Engineer: The target is UPF0235 protein GCM10017044_05380 from Alphaproteobacteria: MGSTVINPLLEASADGVRLHIKLTPKAAQDKLDRLEQADDGSVRMRVTVTAVPEKGKANAALIKLLSKKLALPKSRIQIIAGEQSRLKTLMISGDSTLLLTDLNGKLQHIGIL

The starting nanobody is: QVQLQESGGGLVQAGGSLRLSCAASGSTSSIDNMGWYRQAPGKEREFVAGIFLRRFPFYADSVKGRFTISRDNDTVYLQMNSLKPEDTAVYYCAAQSYGPGRGYIGLVYWGQGTQVTVSS

Structure prediction before any mutation:
Amino acid sequence: MGSTVINPLLEASADGVRLHIKLTPKAAQDKLDRLEQADDGSVRMRVTVTAVPEKGKANAALIKLLSKKLALPKSRIQIIAGEQSRLKTLMISGDSTLLLTDLNGKLQHIGIL
Amino acid sequence: QVQLQESGGGLVQAGGSLRLSCAASGSTSSIDNMGWYRQAPGKEREFVAGIFLRRFPFYADSVKGRFTISRDNDTVYLQMNSLKPEDTAVYYCAAQSYGPGRGYIGLVYWGQGTQVTVSS
Repeated sequence: MGSTVINPLLEASADGVRLHIKLTPKAAQDKLDRLEQADDGSVRMRVTVTAVPEKGKANAALIKLLSKKLALPKSRIQIIAGEQSRLKTLMISGDSTLLLTDLNGKLQHIGIL
Repeated sequence: QVQLQESGGGLVQAGGSLRLSCAASGSTSSIDNMGWYRQAPGKEREFVAGIFLRRFPFYADSVKGRFTISRDNDTVYLQMNSLKPEDTAVYYCAAQSYGPGRGYIGLVYWGQGTQVTVSS
């Protein structure tokens, strides 16, 4: 019987772990805020950045914030869906089993999980 | 350390309804996620529905709109409406905790399963 994870926020894939985000630009602070459930039932992490939503600035601020808070190189964090949308899917590259363990722990420490 | 006891399975005609229950006992204070998986003969076990962090229900596409999951403390329920022969399977309750001393993605606990059979 294999190990199974009941986690709609972090999805394992062959290339790493997918993470679902709702980004709010022009906010008062850079913050990994809390989880929310969208109308379609999906679960996302709300993230705020102070950067404006122009010329990729908010996206760059998002990647920088995640890199800092999750202690991951920026090069391992890529937006794979929703580049022009507040609702984004990110790929965090690496071994998915090790990443799931690491990300669950870091998000629990921050108070998201 | 955690035992899961399913109930509510049985035989029902297509279009009918069943309500599954799964009660957790033992060291239950750290159980963050609970849900249901199912396994039909000759197929791999597949996710059906779960409640994430005690408050976020989510569903496999094949059951959305027909099944409703809910949780009351350490008991999870699956209301299954508009049942189809394709829903015939053994349904397994699963529970998971996140915890620093448990490999951090926690242990996944499984029930023994309850048979659901939907006849045409």

Analyst: All structures and outcomes here are computed rather than measured, so real binding may differ.

Engineer: The first round makes Y104S and I105G in the binder's CDR3, numbering sequentially along each chain. Tyr104 rests on target Gly105, and Ile105 on target Thr101 and Asn104. Does the pair undermine what the starting design does well?

Analyst: No, it is predicted to keep pace, and the start remains the running best. Both smaller residues only graze the target helix, which suggests that the original packing there contributes little.

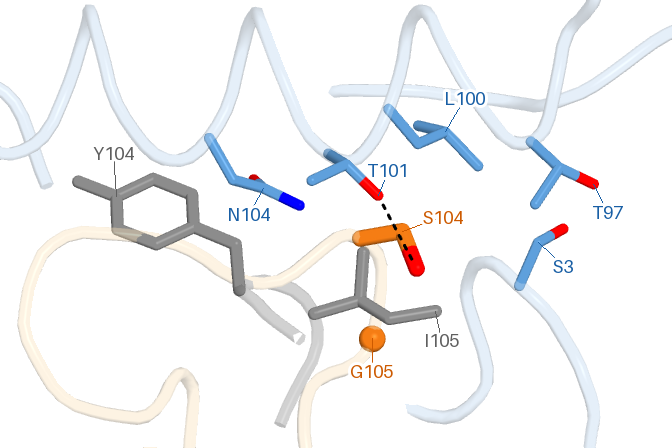
Y104S and I105G near target Thr101 and Asn104, with old side chains gray, new ones orange and target residues blue. Each close-up shows one of several predicted models, with close polar atoms joined by dashes; the text follows the consensus of the predictions, so the two can differ.

Engineer: Binder Pro57 hydrogen-bonds through its backbone to target Gln37, while Ile105 lies against target Thr101 and Asn104. Is the version with P57F and I105D a better binder?

Analyst: No, it is predicted to be far poorer, with no reliable placement on the target. Losing proline's rigidity may unsettle CDR2, or aspartate's charge may suit the helix badly, but the two effects can't be separated.

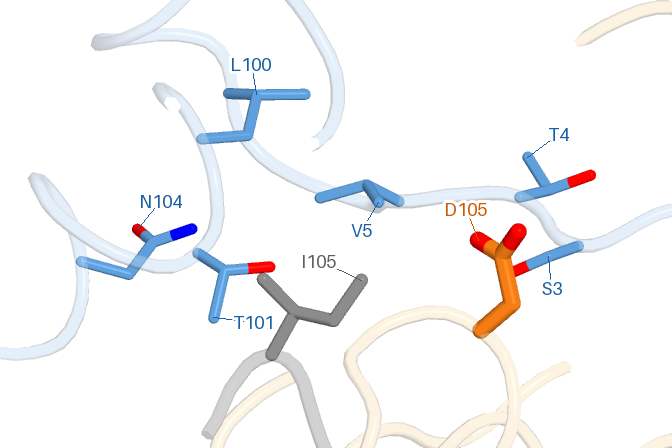
I105D overlaid on the earlier pose, near target Leu100, Thr101 and Asn104.

Engineer: What's the verdict on G103S, at a CDR3 glycine that just brushes target Thr101?

Analyst: Neutral, with predicted binding about unchanged, so it isn't kept. Serine brushes the same residue. Binder Ile105 gains contact with target Leu100, and binder Trp110 loses target Met1. This peripheral position seems to have room for a small side chain.

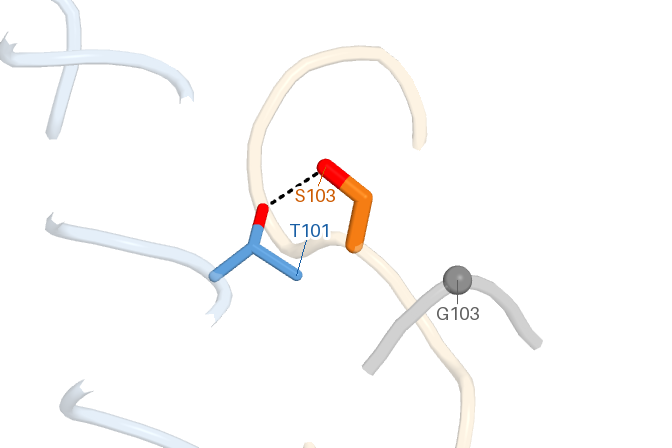
G103S beside target Thr101.

Engineer: Next come N33S in CDR1 and F58Y in CDR2. Asn33 touches target Ile6 and hydrogen-bonds to its backbone, and Phe58 lies against target Ile6 and Pro8. Is this variant predicted to be the better binder?

Analyst: Yes, predicted better, and it becomes the running best. Ser33 keeps the packing but loses the hydrogen bond, Tyr58 keeps both ring contacts, and binder Tyr98 now bonds to the backbone of target Ile6. A shorter residue 33 may let the target's N-terminal loop settle differently, or the added hydroxyl at 58 may help. Neither mutation can take the credit alone.

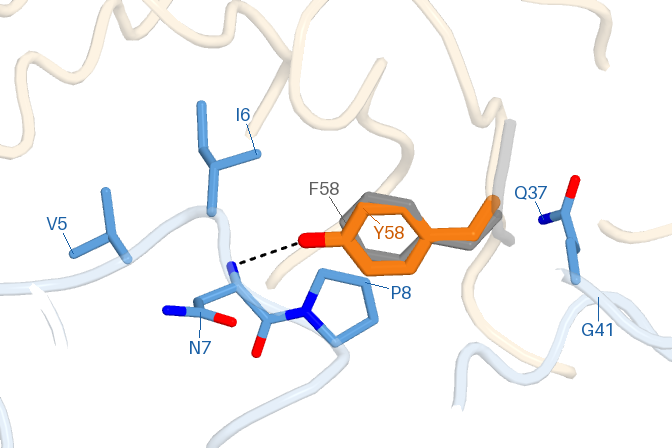
F58Y beside target Ile6, Asn7 and Pro8.

Engineer: In that design, CDR3's Gln96 hydrogen-bonds to the backbone of target Ser3 and Val5 and leans on target Ile6. Does Q96L undermine the running best?

Analyst: Yes, predicted binding weakens, so glutamine stays. Leucine still meets target Ile6, whose backbone now bonds to binder Tyr58 instead of Tyr98. The likely cost is the amide, since a hydrocarbon side chain cannot replace its hydrogen bonds.

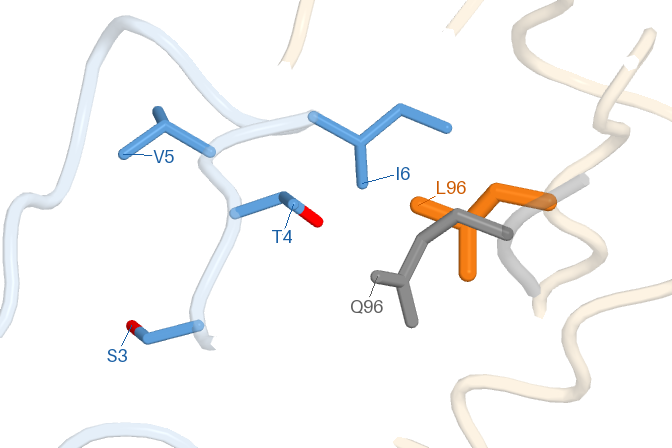
Q96L beside target Ser3, Thr4, Val5 and Ile6.

Engineer: Tyr98, also in CDR3, bonds to the backbone of target Ile6 and rests on target Asn104. Is the Y98R version a better binder than the running best?

Analyst: Yes, it's the better binder in the predictions, and Y98R is carried forward with N33S and F58Y. Yet Arg98 makes no lasting contact with the target, and binder Phe52 loses target Leu9. The contacts don't explain this gain.

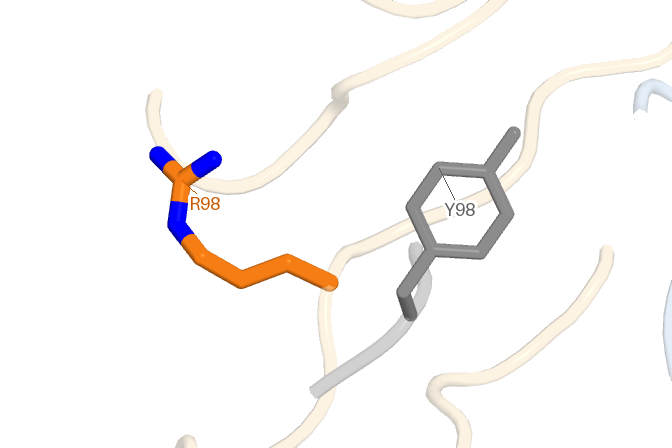
Y98R, with no target residue close enough to be drawn.

Engineer: What's the verdict on G35S with Y104D? Gly35 in CDR1 skims target Ile6, and Tyr104 now only skims target Gln108.

Analyst: Unfavourable, with weaker predicted binding, so both are dropped. Ser35 has no stable contact, and Asp104 still skims target Gln108. Target Ile6 loses its packing with binder Ser33 but gains binder Phe47, plus backbone bonds from binder Tyr37 and Tyr58. The latter gives up its bond to target Asn7. The target loop may be sitting less favourably, though either mutation could be responsible.

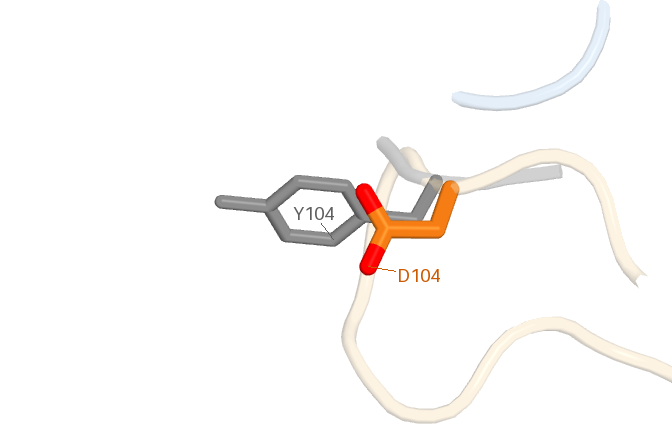
Y104D, with no target residue near enough to show.

Engineer: This round pairs I51V and Y58L in CDR2. Ile51 grazes target Ile6, while Tyr58 covers target Ile6 and Pro8 and bonds to the backbone of target Asn7. Is the variant predicted to be better?

Analyst: No, predicted far worse. Val51 has no steady partner, Leu58 keeps only target Pro8, and binder Phe52 loses target Leu113. Removing tyrosine's broad ring and hydroxyl is a plausible cause, although I51V may contribute.

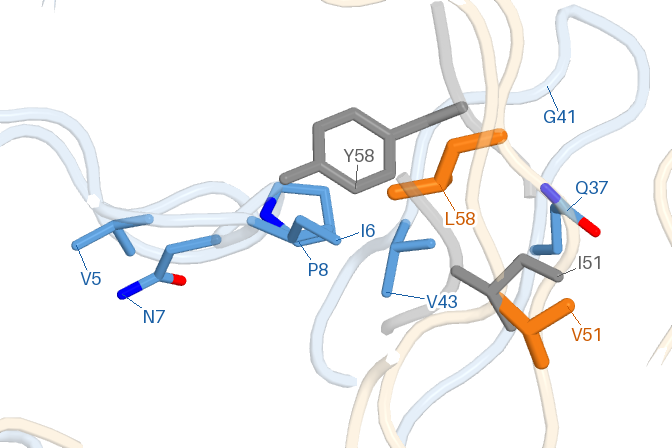
Y58L and I51V near target Ile6, Asn7 and Pro8.

Engineer: CDR2's Phe56 lies across target Leu35, Glu36, Gln37 and Val43. Binder Gln96 now touches target Thr4 and bonds to the backbone of target Val5. Do F56P and Q96E undermine that arrangement?

Analyst: Yes, severely in the predictions, which give no dependable bound structure. Proline removes the ring from the target's strands and constrains the binder's backbone, while glutamate adds charge and lacks glutamine's hydrogen-bond donor. Either could account for the loss.

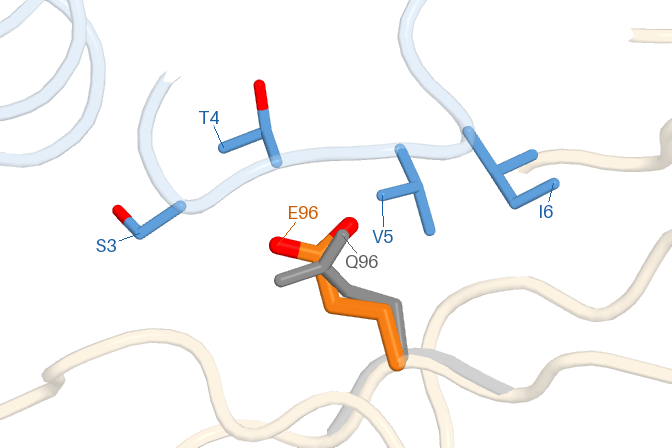
Q96E overlaid on the earlier pose, near target Thr4 and Val5.

Engineer: F56W changes the same strand-covering phenylalanine, and G99T replaces a CDR3 glycine that brushes target Gln108. Is this version a better binder?

Analyst: No, it's expected to be poorer. Trp56 reaches the same strand residues, but binder Phe52 loses target Val43, and Thr99 holds no contact. The larger ring may crowd its neighbour, or threonine may restrict a loop that benefits from glycine's flexibility.

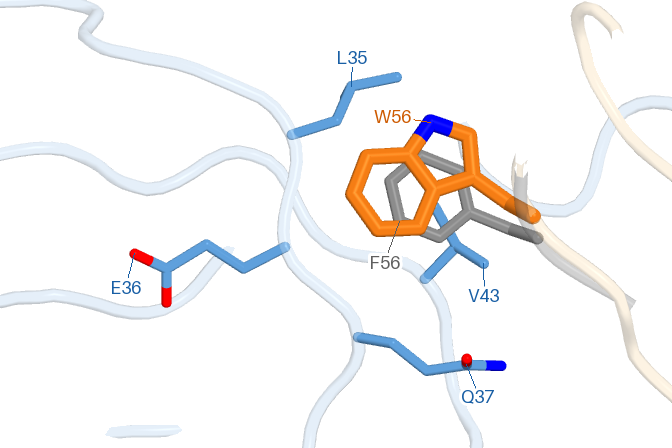
F56W against target Leu35, Glu36, Gln37 and Val43.

Engineer: What's the verdict on L53V alone? This CDR2 leucine sits against target Leu113.

Analyst: Strongly unfavourable, with much weaker predicted binding and no trustworthy placement. Valine is also hydrophobic, but it is shorter and branches next to the backbone, so leucine's reach or shape probably matters.

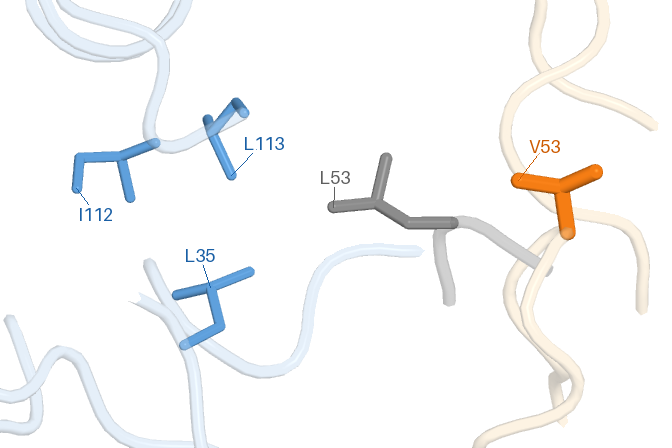
L53V overlaid on the earlier pose, near target Leu35, Ile112 and Leu113.

Engineer: Next door, binder Phe52 nestles among target Ile6, Asn7, Pro8, Val43 and Leu113. Is the F52V variant predicted to be the better binder?

Analyst: No, predicted far worse, and its position on the target is uncertain. The ring bridges the target's N-terminal loop, a strand and the C-terminus. Valine is probably too small to span that largely hydrophobic site.

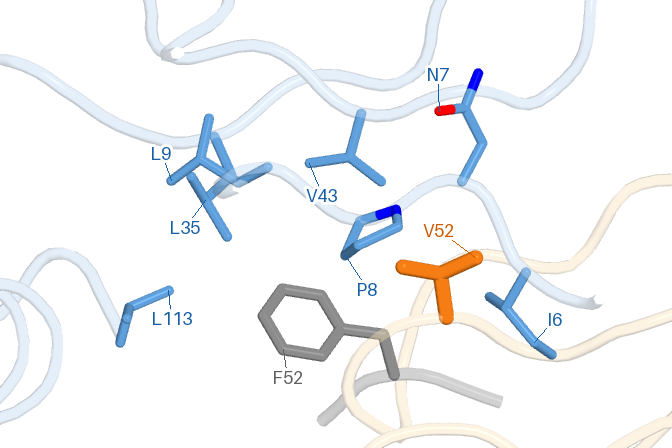
F52V among target Ile6, Pro8, Val43 and Leu113.

Engineer: F52L puts leucine in place of that same bridging ring. Does it undermine what the running best does well?

Analyst: Yes, computed binding is much weaker. Leu52 retains target Asn7 and Pro8 but loses Ile6, Val43 and Leu113. Binder Phe56 also loses target Glu36, while binder Gln96 gains packing on target Val5. Taken with valine, this suggests that the site needs the ring's size and flat shape as well as its hydrophobicity.

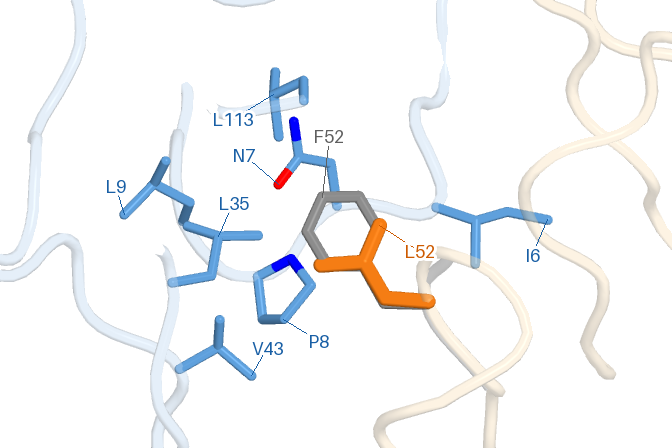
F52L among target Asn7, Pro8, Val43 and Leu113.

Engineer: Binder Ser33 touches target Ile6, and binder Gln96 engages target Thr4 and the backbone of Val5. Is the version with S33A and Q96R a better binder?

Analyst: No, it's modelled as far poorer, without a convincing bound arrangement. Alanine removes a hydroxyl, and arginine puts a long, charged chain where a neutral amide meets the target backbone. A poor fit at 96 would agree with Q96L, but S33A isn't ruled out.

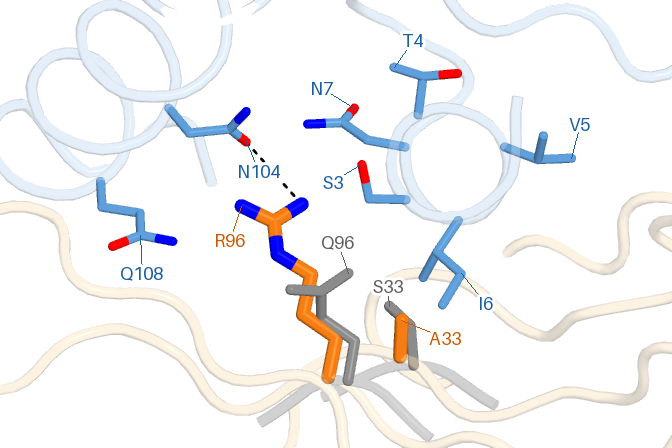
Q96R and S33A near target Thr4, Val5 and Ile6.

Engineer: What's the verdict on F56M with Y104V? Phe56 covers the target's strands around Leu35 and Val43, and Tyr104 makes glancing contact with target Gln108.

Analyst: Unfavourable, with much weaker predicted binding and no reliable complex. Flexible methionine may be a poor substitute for a flat ring on those strands, though the valine's share is unknown.

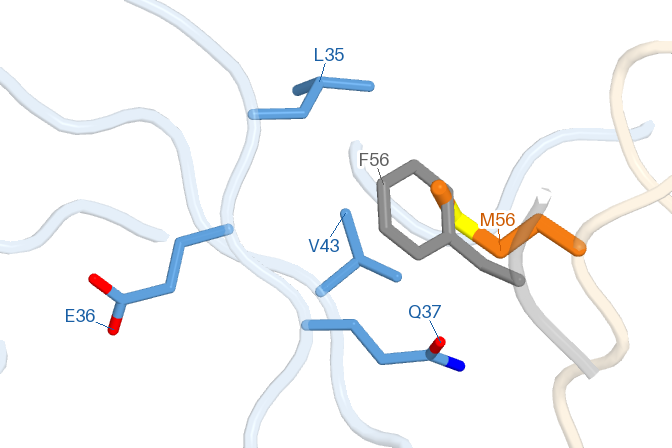
F56M beside target Leu35, Glu36, Gln37 and Val43.

Engineer: L53G removes the binder side chain that meets target Leu113. Is this variant predicted to be better?

Analyst: No, predicted far worse, and it cannot be placed with confidence. Glycine may loosen CDR2, but since valine also fares badly, the simpler inference is that both lose leucine's fit against the target's C-terminus.

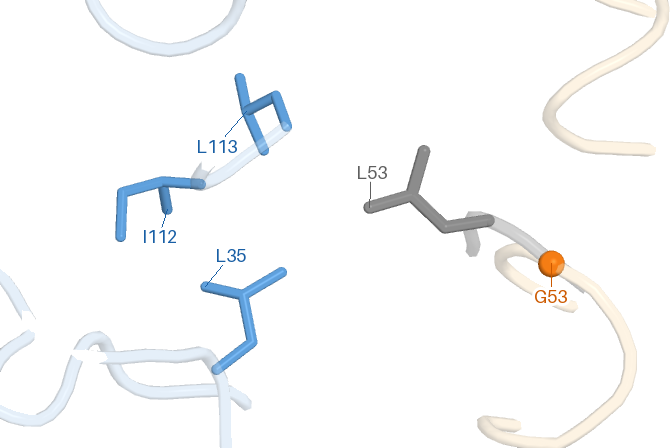
L53G overlaid on the earlier pose, near target Leu35, Ile112 and Leu113.

Engineer: Now F52L comes with Q96Y. Phe52 bridges target Pro8, Val43 and Leu113, among others, and Gln96 holds target Thr4 and Val5. Does the pair undermine the running best?

Analyst: Yes, predicted binding falls sharply, and no dependable pose emerges. F52L is already very costly alone, and tyrosine doesn't rescue it. A bulky ring may also fit poorly in the amide's place, but this round can't establish that.

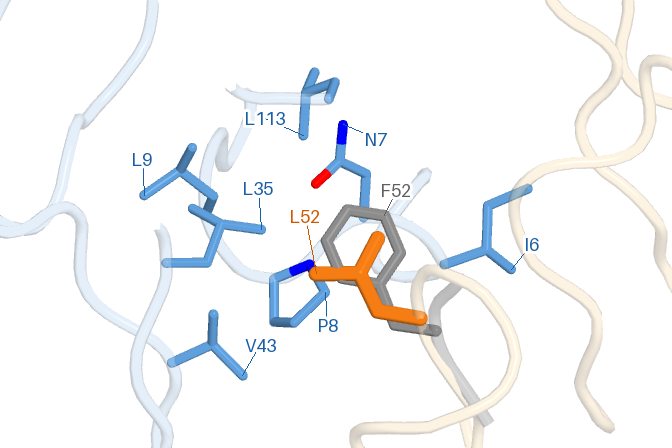
F52L near target Ile6, Pro8, Val43 and Leu113.

Engineer: Gly101 in the binder's CDR3 only just reaches target Gln108. Is the G101S version a better binder?

Analyst: No, the predictions put them on par, so the running best stands. Ser101 has no persistent contact, and framework Trp110 picks up target Val5. Serine is probably tolerated because this part of the loop does little at the interface.

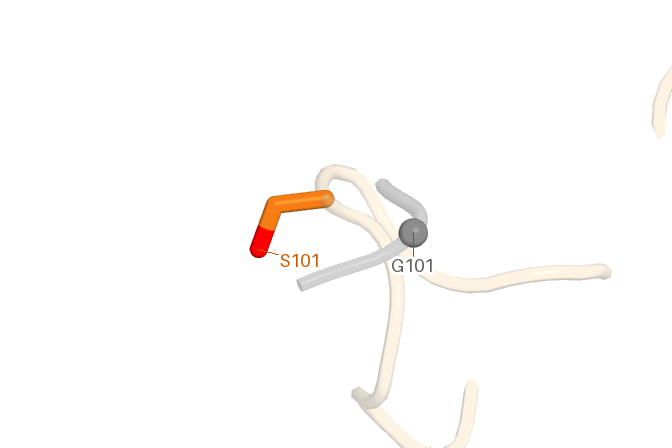
G101S, with no target residue close enough to appear.

Engineer: What's the verdict on M34F with I105H? Met34 in CDR1 grazes target Ile6, and Ile105 rests on target Thr101.

Analyst: Strongly unfavourable, with much weaker predicted binding. Both new residues keep those same contacts, so the interface offers no clear explanation. Residue 34 usually points into a nanobody's core, where a ring might disturb the loops, but histidine could also be responsible.

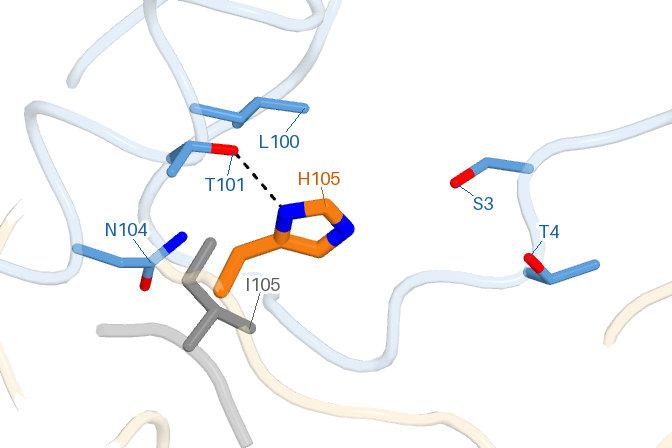
I105H near target Leu100, Thr101 and Asn104.

Engineer: Which design comes out best overall?

Analyst: The one carrying N33S, F58Y and Y98R, which is predicted to bind far better than the start and has a confidently modelled interface. Its sequence is: QVQLQESGGGLVQAGGSLRLSCAASGSTSSIDSMGWYRQAPGKEREFVAGIFLRRFPYYADSVKGRFTISRDNDTVYLQMNSLKPEDTAVYYCAAQSRGPGRGYIGLVYWGQGTQVTVSS

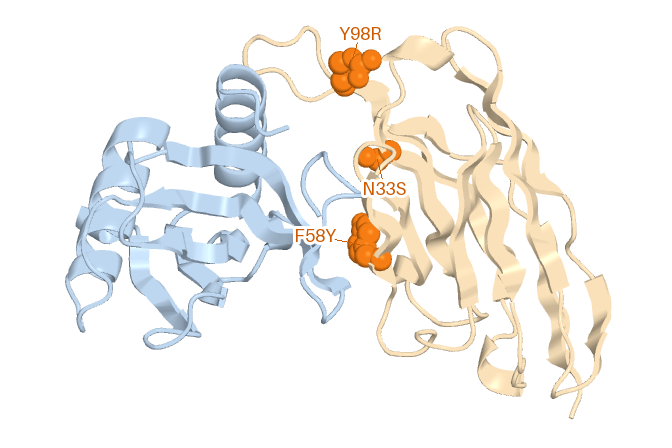
The whole final complex, with the target pale blue, the binder pale orange and the side chains changed by N33S, F58Y and Y98R as orange spheres.

Engineer: What does this target want from a binder?

Analyst: The predictions favour a closely fitted hydrophobic CDR2. Binder Phe52 supplies a ring between target Pro8, Val43 and Leu113, and binder Leu53 reaches target Leu113. Shrinking either is very costly. They also favour Phe56 across the target's strands, Pro57 with its backbone bond to target Gln37, and Tyr58 over target Ile6 and Pro8 with a bond to the backbone of Asn7, although that evidence comes from paired mutations.

The target's N-terminal backbone appears to want neutral hydrogen-bonding partners, which binder Gln96 and Tyr37 provide at target Val5, with a small Ser33 beside target Ile6. Arginine is preferred over tyrosine at binder position 98, for reasons the contacts don't reveal. Binder positions 101, 103, 104 and 105 accept the small residues serine or glycine, as tried, without gain. The predictions argue against trimming CDR2's rings or leucine, replacing the amide at 96, or assuming that one hydrophobic side chain can stand in for another.